Designing a nanobody against a TamB domain

A tyrosine in a loop, just past a short strand, is the landmark of this site on the translocation/assembly module TamB domain-containing protein of Enterobacteriaceae. The binder is a nanobody of 126 residues. All structures and binding outcomes here are computed, and none is measured in an experiment.

Target sequence: MNASGAIGVSQKVKIEAYGQSLDLNRAMARFNGPVSNPTLDVDANKSVQGSTVGVRVTGTASVPNIQIY

Starting nanobody: QVQLVESGGGLVQAGGSLRLSCAASGRTISTYAMGWFRQAPGKEREIVGAINSSGKITYYADSVRGRVTISRDYAQNTVYLQMNSLKPEDTAVYYCAASPVFIGGLVPFEGIYQYWGQGTQVTVSS

Folding the sequences together gives this model.
């Protein structure tokens, strides 16, 4: 099954890093092919004592790139 | 950094139960999300279930839902996979995996997990 288009998934997604719940800045899935393999654009972070801890997810669902910042 | 060692696999009759253990060393995994994956012969590795660092959020694949439970023992730095009502289709190598990142609300994918065990064989006979 194929699909095209982009949707926000922020209301469905919760992200934690090192046990800390993060605030979502962006959560999008883009479909341009199989519905099981969207392109992801997720960014979440939290400020802790002036420092930021965050997670960025890019790439596709099957081959994601996950960066902790 | 983190080493994961699975144990508890073996041969079990259909309808039986088995508990897999995943012992972590090198670092406490108390703030890590954990996952269990499996790979049957000739098939792609698939998610079995996942649990966040606090243990309050879990995910189970439809193929095992209602038959498996993931739990954590923080004092032992260990994660368990309890499997009940086992079927021949559950025959696979089972892998434990760990990540500092947990993403709830989506089906867990392999790319989240940084650390992997070497696997333990589970064989379910009819």
């Amino acid at each position: 099954m194929n699909a095209s288009g982009a949707i926000g998934v922020s209301q469905k997604v919760k992200i934690e890093a090192y046990g800390q719940s993060l605030d979502l800045n962006r959560a999008m899935a883009r479909f341009n092919g199989p519905v099981s393999n969207p392109t992801l654009d997720v960014d979440a972070n939290k400020s802790v004592q002036g420092s930021t801890v965050g997670v960025r997810v890019t790439g596709t669902a099957s081959v994601p790139n996950i960066q902790i910042y | 950094q983190v080493q994961l060692v699975e144990s508890g696999g073996g041969l079990v009759q259909a309808g039986g139960s088995l508990r897999l253990s995943c012992a972590a060393s090198g670092r406490t995994i108390s703030t890590y999300a954990m996952g269990w994956f499996r790979q049957a012969p000739g098939k792609e590795r698939e998610i079995v279930g996942a649990i966040n660092s606090s243990g309050k959020i879990t995910y189970y694949a439809d193929s095992v839902r209602g038959r498996v439970t993931i739990s954590r023992d923080y004092a032992q730095n260990t994660v368990y996979l309890q499997m009940n009502s086992l079927k021949p289709e559950d025959t696979a190598v089972y892998y434990c995996a760990a990540s500092p990142v947990f993403i709830g609300g989506l089906v867990p994918f392999e790319g989240i997990y940084q650390y992997w065990g070497q696997g333990t064989q589970v064989t379910v006979s009819s």

Numbering runs sequentially along each chain rather than following an antibody scheme. At the start, the binder's CDR3 loop forms backbone hydrogen bonds with target Lys14, Glu16 and Tyr18, much as a strand joins a sheet, and lays its side chains on hydrophobic residues nearby. Each design makes substitutions in the parent sequence, the best one so far.

Should Asn52 to Gln with Gln114 to Val bind worse than the parent sequence? Yes, far worse in the prediction. The longer Gln52 still hydrogen-bonds to target Glu16, and binder Ser53 joins it, but binder Phe102 stops packing there. Val114 loses a faint contact with target Ile68. These small shifts do not readily explain the drop.

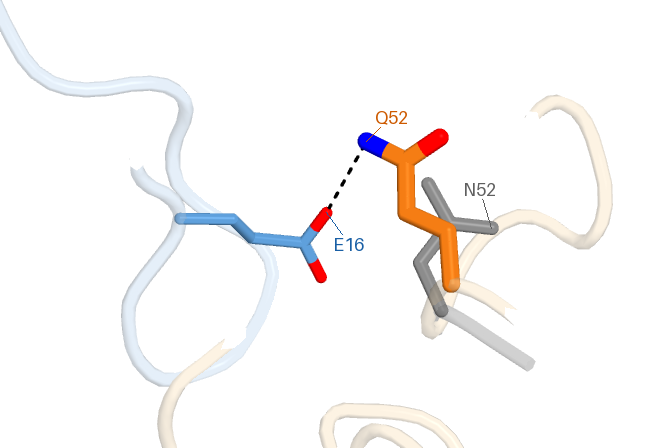
Asn52 to Gln beside target Glu16, with the old side chain gray, the new one orange and the target blue. Dashes in these pictures mark polar contacts in a single prediction; some don't hold up in repeat predictions, and the text doesn't count them.

What do Thr31 to Asn, Asn52 to Asp and Pro100 to Arg do to affinity? They lower predicted affinity sharply. Asn31 and Arg100 keep the old contacts, and Arg100 adds a hydrogen bond to target Tyr18. Asp52, however, replaces a hydrogen bond to target Glu16 with a likely repulsion between negative charges. Binder Ile103 and Leu106 also leave target Ile15 and Val13.

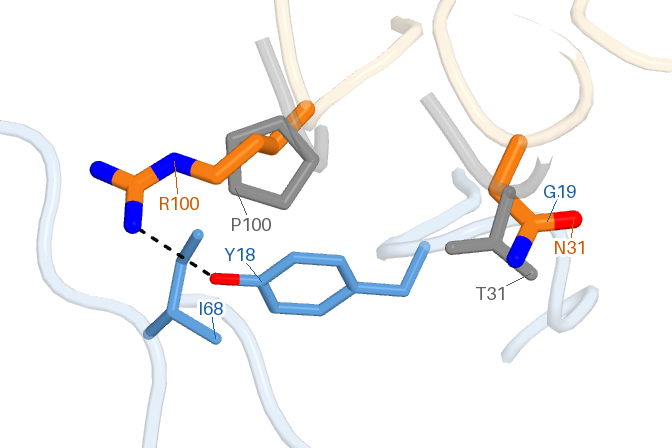
Pro100 to Arg and Thr31 to Asn with target Tyr18, Gly19 and Ile68.

Would Asn52 to Arg, Phe102 to Glu and Gly111 to Ile make a stronger or weaker binder? Much weaker, as modelled, with no reliable placement on the target. In the parent, Asn52 and Phe102 both rest on target Glu16, while Gly111 grazes target Pro64 and Ile66. Glu102 may repel Glu16, though any of the substitutions could be responsible.

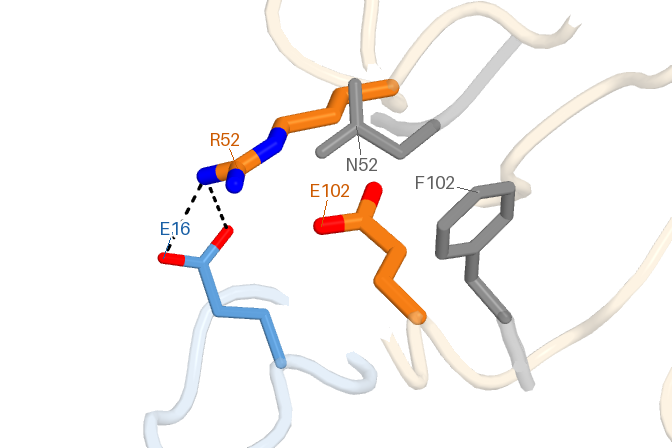
Phe102 to Glu and Asn52 to Arg beside target Glu16.

Is Ser53 to Lys with Phe102 to Tyr expected to bind worse than the parent? Yes, far worse, and its position is uncertain. Ser53 lies at the fringe of target Glu16 and Gly19. Lysine could in principle pair with Glu16, and tyrosine only adds a hydroxyl, so perhaps space here is tight.

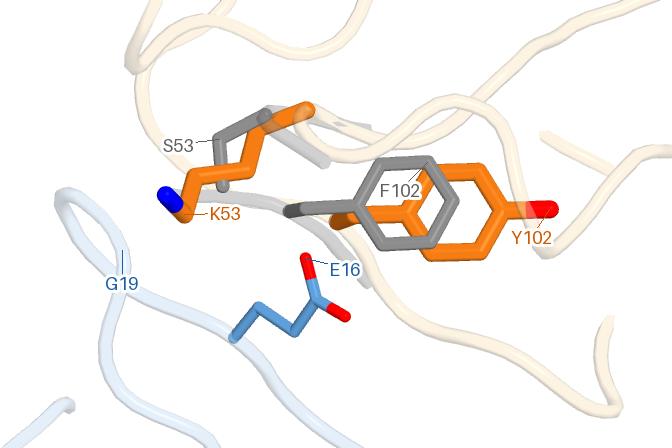
Phe102 to Tyr and Ser53 to Lys near target Glu16 and Gly19.

How do Pro100 to Arg and Phe102 to Gly change affinity? Computed affinity falls steeply, and no dependable complex emerges. Both positions form backbone hydrogen bonds to the target in the parent. Losing the rigid proline and the phenyl ring may leave this stretch too floppy to pair.

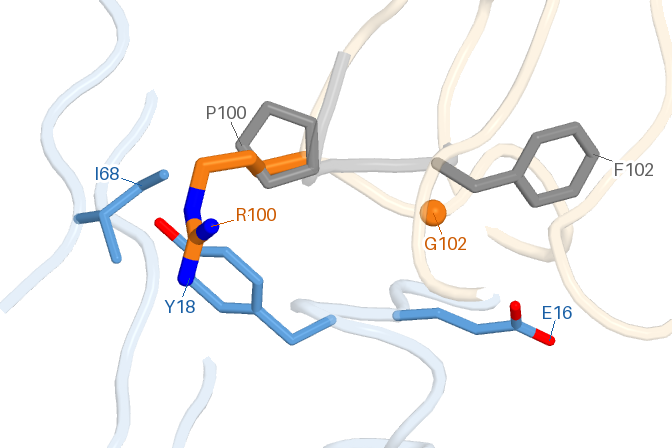
Pro100 to Arg and Phe102 to Gly, overlaid on the parent complex, with target Glu16, Tyr18 and Ile68.

With Thr31 to Glu and Pro100 to Gly, is the binder stronger or weaker? Weaker, by prediction. Glu31 keeps the threonine's contacts with target Tyr18 and Gly19. Gly100 keeps the backbone hydrogen bond but has no side chain to press against target Tyr18 and Ile68, suggesting that the proline ring matters.

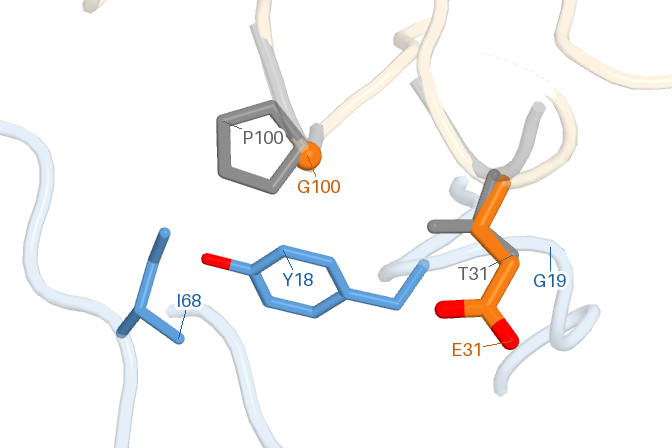
Pro100 to Gly and Thr31 to Glu with target Tyr18, Gly19 and Ile68.

Should Phe109 to Tyr, Ile112 to Tyr and Gln114 to Trp bind worse than the parent? No, the design is predicted to bind better and becomes the parent sequence. Tyr109 trades target Leu40 for Val63 while staying on Pro64, and Tyr112 still covers target Ile66. Trp114 lies against target Ile68, which glutamine only brushed. Binder Ile103 moves from target Ile15 to Ile66, and binder Leu106 from target Val13 to Leu40. Broad rings plausibly suit this hydrophobic surface, but the credit belongs to the group.

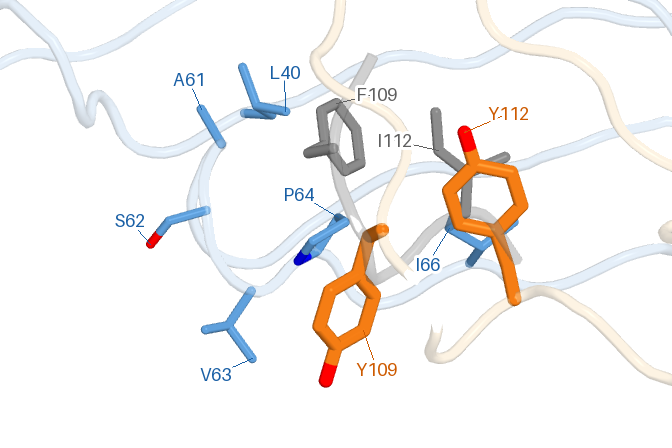
Phe109 to Tyr and Ile112 to Tyr with target Leu40, Val63, Pro64 and Ile66.

What do Ser53 to Trp and Tyr112 to Asp do to affinity? They greatly reduce it in the model, which cannot place the binder with confidence. Tryptophan may crowd the area by target Glu16, and aspartate puts a charge where a ring covered target Ile66.

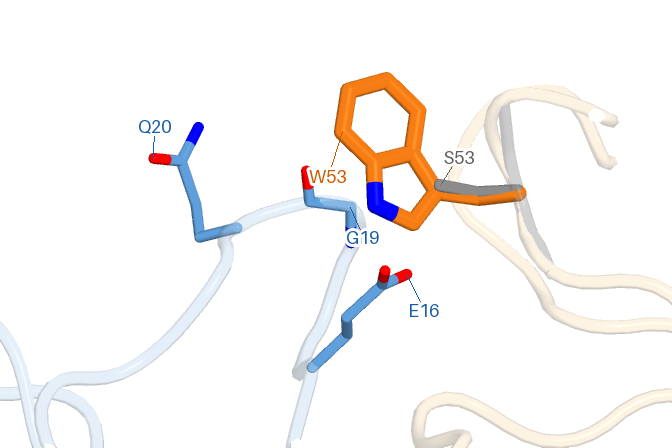
Ser53 to Trp, overlaid on the parent complex, near target Glu16, Gly19 and Gln20.

Would Val101 to Tyr with Ile103 to Met be stronger or weaker? Far weaker by computation, without a settled binding position. The parent's Val101 and Ile103 sit on target Ile68 and Ile66. Both are beta-branched, a shape that favors strands, and their longer replacements may fit less well.

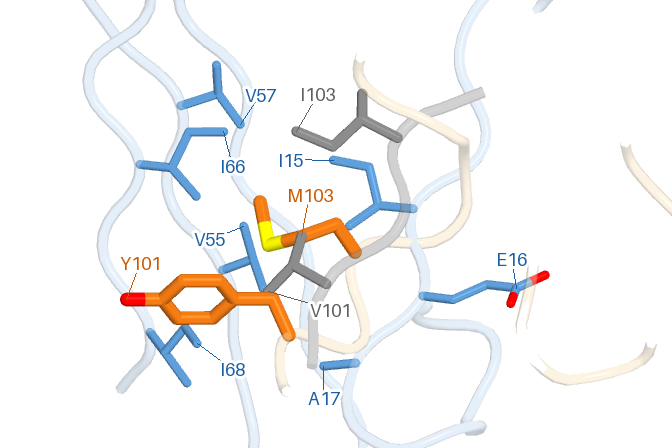
Val101 to Tyr and Ile103 to Met, overlaid on the parent complex, with target Ile15, Val55, Val57, Ile66 and Ile68.

Is Tyr32 to Val with Trp114 to Ile expected to bind worse than the parent? Yes, worse. Val32 loses a light touch on target Tyr18, and Ile114 no longer holds target Ile68. Binder Thr31 loses its backbone hydrogen bond to target Gly19, while binder Ile103 regains target Ile15. The missing tryptophan packing is a plausible cause.

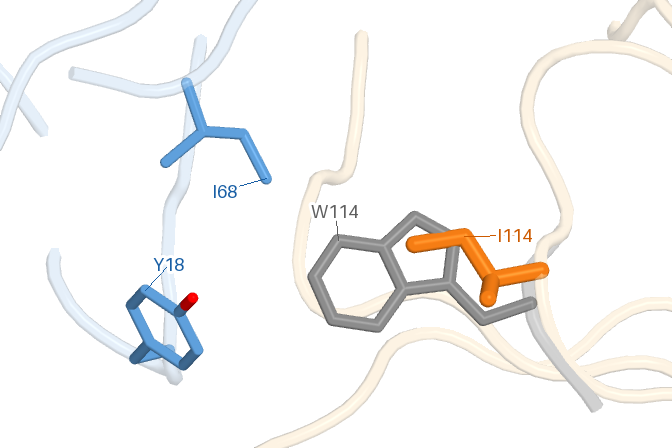
Trp114 to Ile near target Tyr18 and Ile68.

How do Ser53 to Thr and Ile103 to Phe affect affinity? Predicted affinity drops heavily, and the complex is poorly defined. Threonine adds just a methyl near target Glu16, whereas phenylalanine may be too bulky where isoleucine met target Ile66.

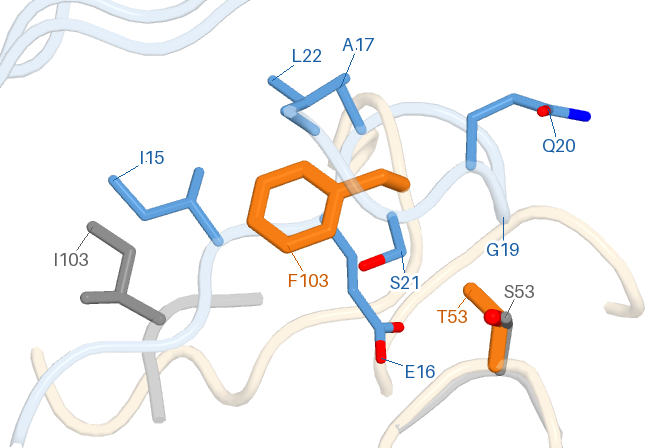
Ile103 to Phe and Ser53 to Thr, overlaid on the parent complex, with target Ile15, Glu16, Ala17 and Gly19.

Do Tyr32 to Phe and Ile57 to Thr give a stronger or weaker binder? Neither; predicted binding is comparable, and the parent stays. Tyr32 only skims target Tyr18, and binder Ile57 only skims target Lys14 and Glu16. Neither replacement makes a lasting contact, so little seems to be lost.

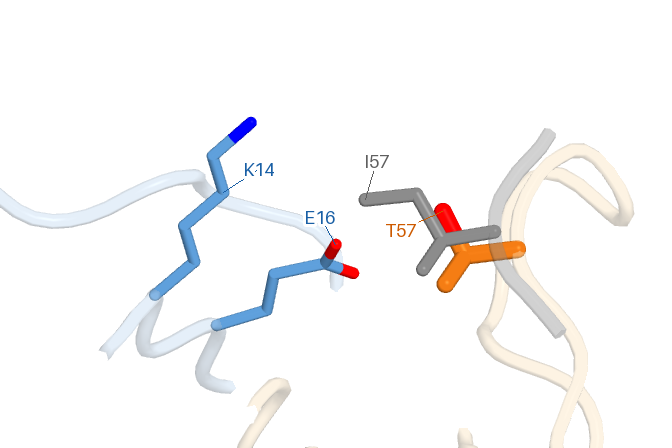
Ile57 to Thr near target Lys14 and Glu16.

Should Pro100 to Phe, Ile103 to Ser and Leu106 to Ile bind worse than the parent? Yes, far worse according to the model, with no trustworthy placement. Phe100 may crowd target Tyr18 and Ile68, Ser103 offers little to target Ile66, and Ile106 reshapes a side chain that met target Leu40, Ala61 and Pro64.

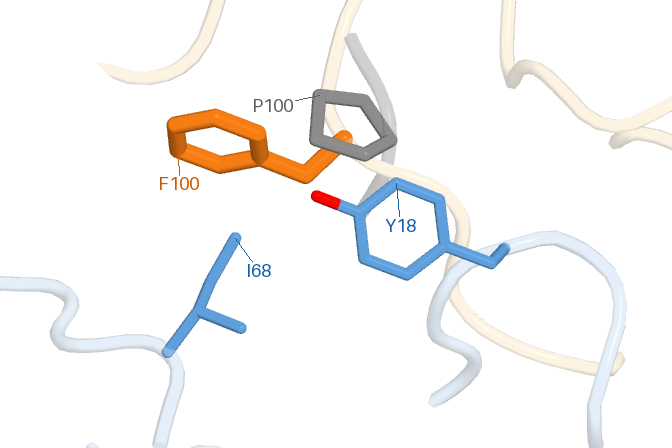
Pro100 to Phe, overlaid on the parent complex, with target Tyr18 and Ile68.

What do Ile57 to Leu, Phe102 to His and Tyr112 to Phe do to affinity? They lower computed affinity greatly and leave the binder's position unresolved. The changes at 57 and at 112, over target Ile66, look mild. Suspicion falls on the more polar His102, where the backbone paired with target Glu16, but it is not tested alone.

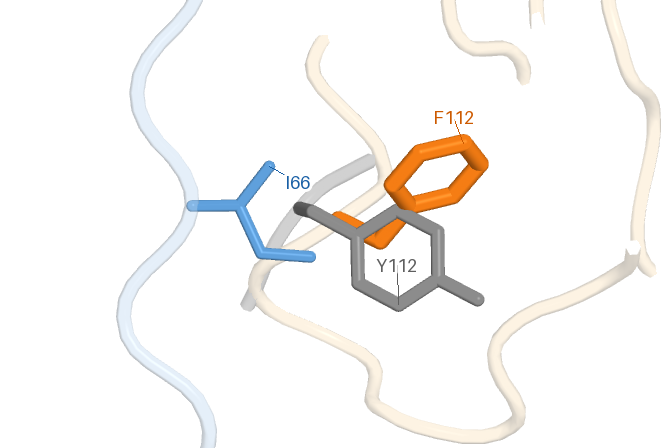
Tyr112 to Phe, overlaid on the parent complex, beside target Ile66.

Would Tyr32 to His, Ser53 to Pro and Phe102 to Pro be stronger or weaker? Much weaker in the prediction, with no convincing complex. Positions 32 and 53 are peripheral in the parent. Proline lacks a backbone NH, so at 102 it probably disrupts pairing with target Glu16.

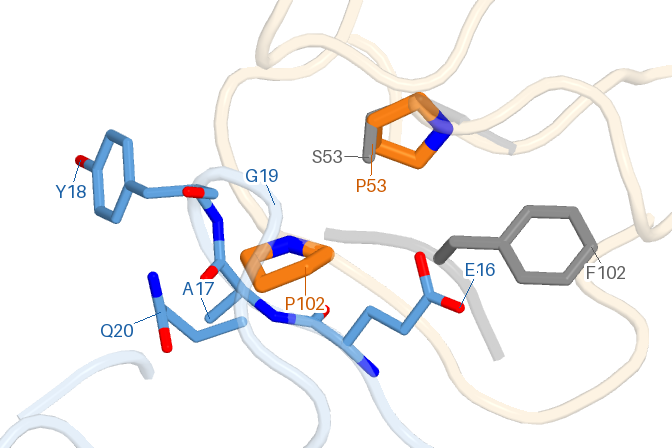
Phe102 to Pro and Ser53 to Pro, overlaid on the parent complex, with target Glu16, Tyr18 and Gly19.

Are Thr31 to Asp, Pro100 to Arg and Leu106 to Trp expected to bind worse than the parent? Yes, far worse. The backbone hydrogen bonds at 31 and 100 survive, but Asp31 comes off target Tyr18 and Arg100 off target Ile68. Trp106 keeps target Leu40 and exchanges Ala61 and Pro64 for Val13, Val42 and Val57, while binder Tyr109 leaves target Val63. The new packing apparently does not repay the losses.

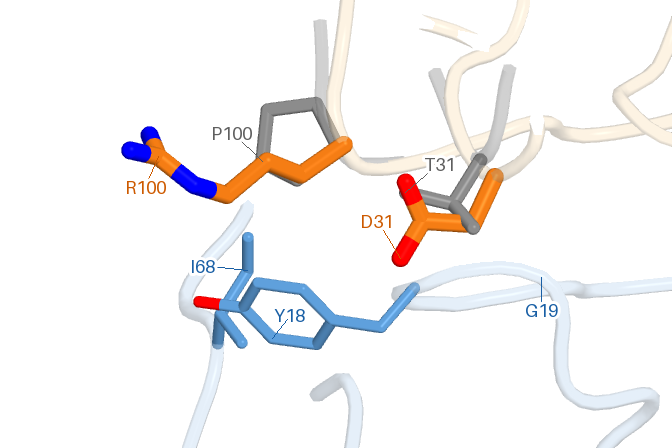
Pro100 to Arg and Thr31 to Asp with target Tyr18, Gly19 and Ile68.

What do Tyr32 to Leu and Ile57 to Thr do to affinity? They raise predicted affinity, and both are kept. The old residues only grazed the target and the new ones make no steady contact, so the effect is probably indirect. Binder Arg27 now meets target Tyr18, and binder Val101 and Ile103 gain target Ile66 and Ile15, respectively. Binder Thr31 loses its bond to target Gly19, and binder Tyr109 leaves target Val63 and Pro64. Since Thr57 with Phe32 is neutral, leucine appears to make the difference.

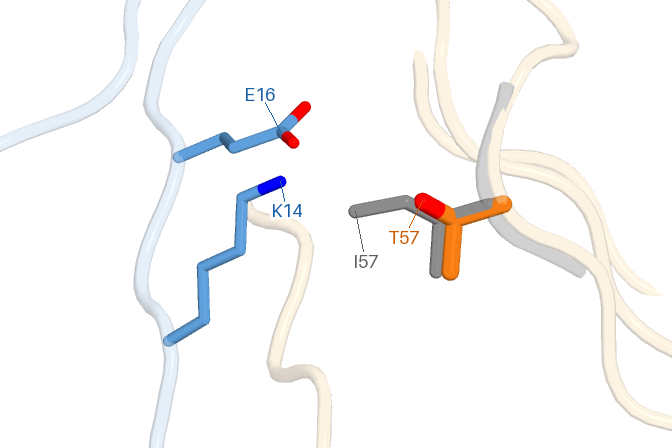
Ile57 to Thr beside target Lys14 and Glu16.

This design is the best overall, with a confidently modelled interface and far better predicted binding than the start. It carries Tyr32 to Leu, Ile57 to Thr, Phe109 to Tyr, Ile112 to Tyr and Gln114 to Trp.

Final nanobody: QVQLVESGGGLVQAGGSLRLSCAASGRTISTLAMGWFRQAPGKEREIVGAINSSGKTTYYADSVRGRVTISRDYAQNTVYLQMNSLKPEDTAVYYCAASPVFIGGLVPYEGYYWYWGQGTQVTVSS

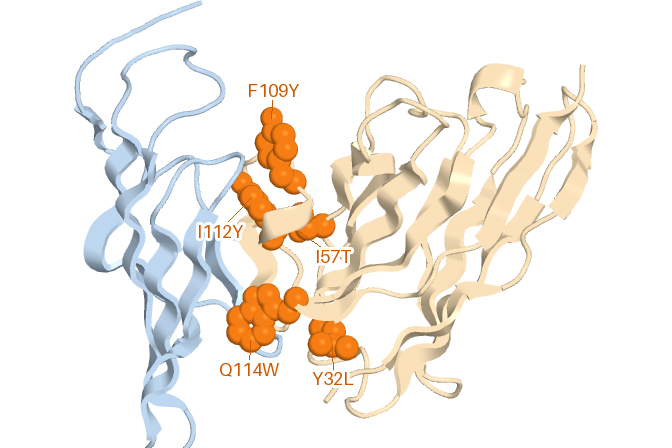
The final complex, with the target pale blue, the binder pale orange and the substituted side chains as orange spheres.

The predictions favor a binder whose Pro100, Phe102 and Gly104 pair backbones with target Tyr18, Glu16 and Lys14. Compact, branched Val101 and Ile103 cover target Ile15, Val55, Val57, Ile66 and Ile68, and neutral Asn52 hydrogen-bonds to target Glu16. Aromatic rings suit the far end of CDR3, where Tyr109 meets target Ala61 and Ser62, Tyr112 packs on target Ala61 and Pro64 and hydrogen-bonds to the Ala61 backbone, and Trp114 covers target Ile68. Leu32 and Thr57 are favored together at the rim.

The predictions argue against negative charge near target Glu16, charge over target Ile66, and replacing binder Asn52, Ser53 or any residue from 100 to 103. Because substitutions always come in groups, these warnings are firmer for the combinations than for any one residue.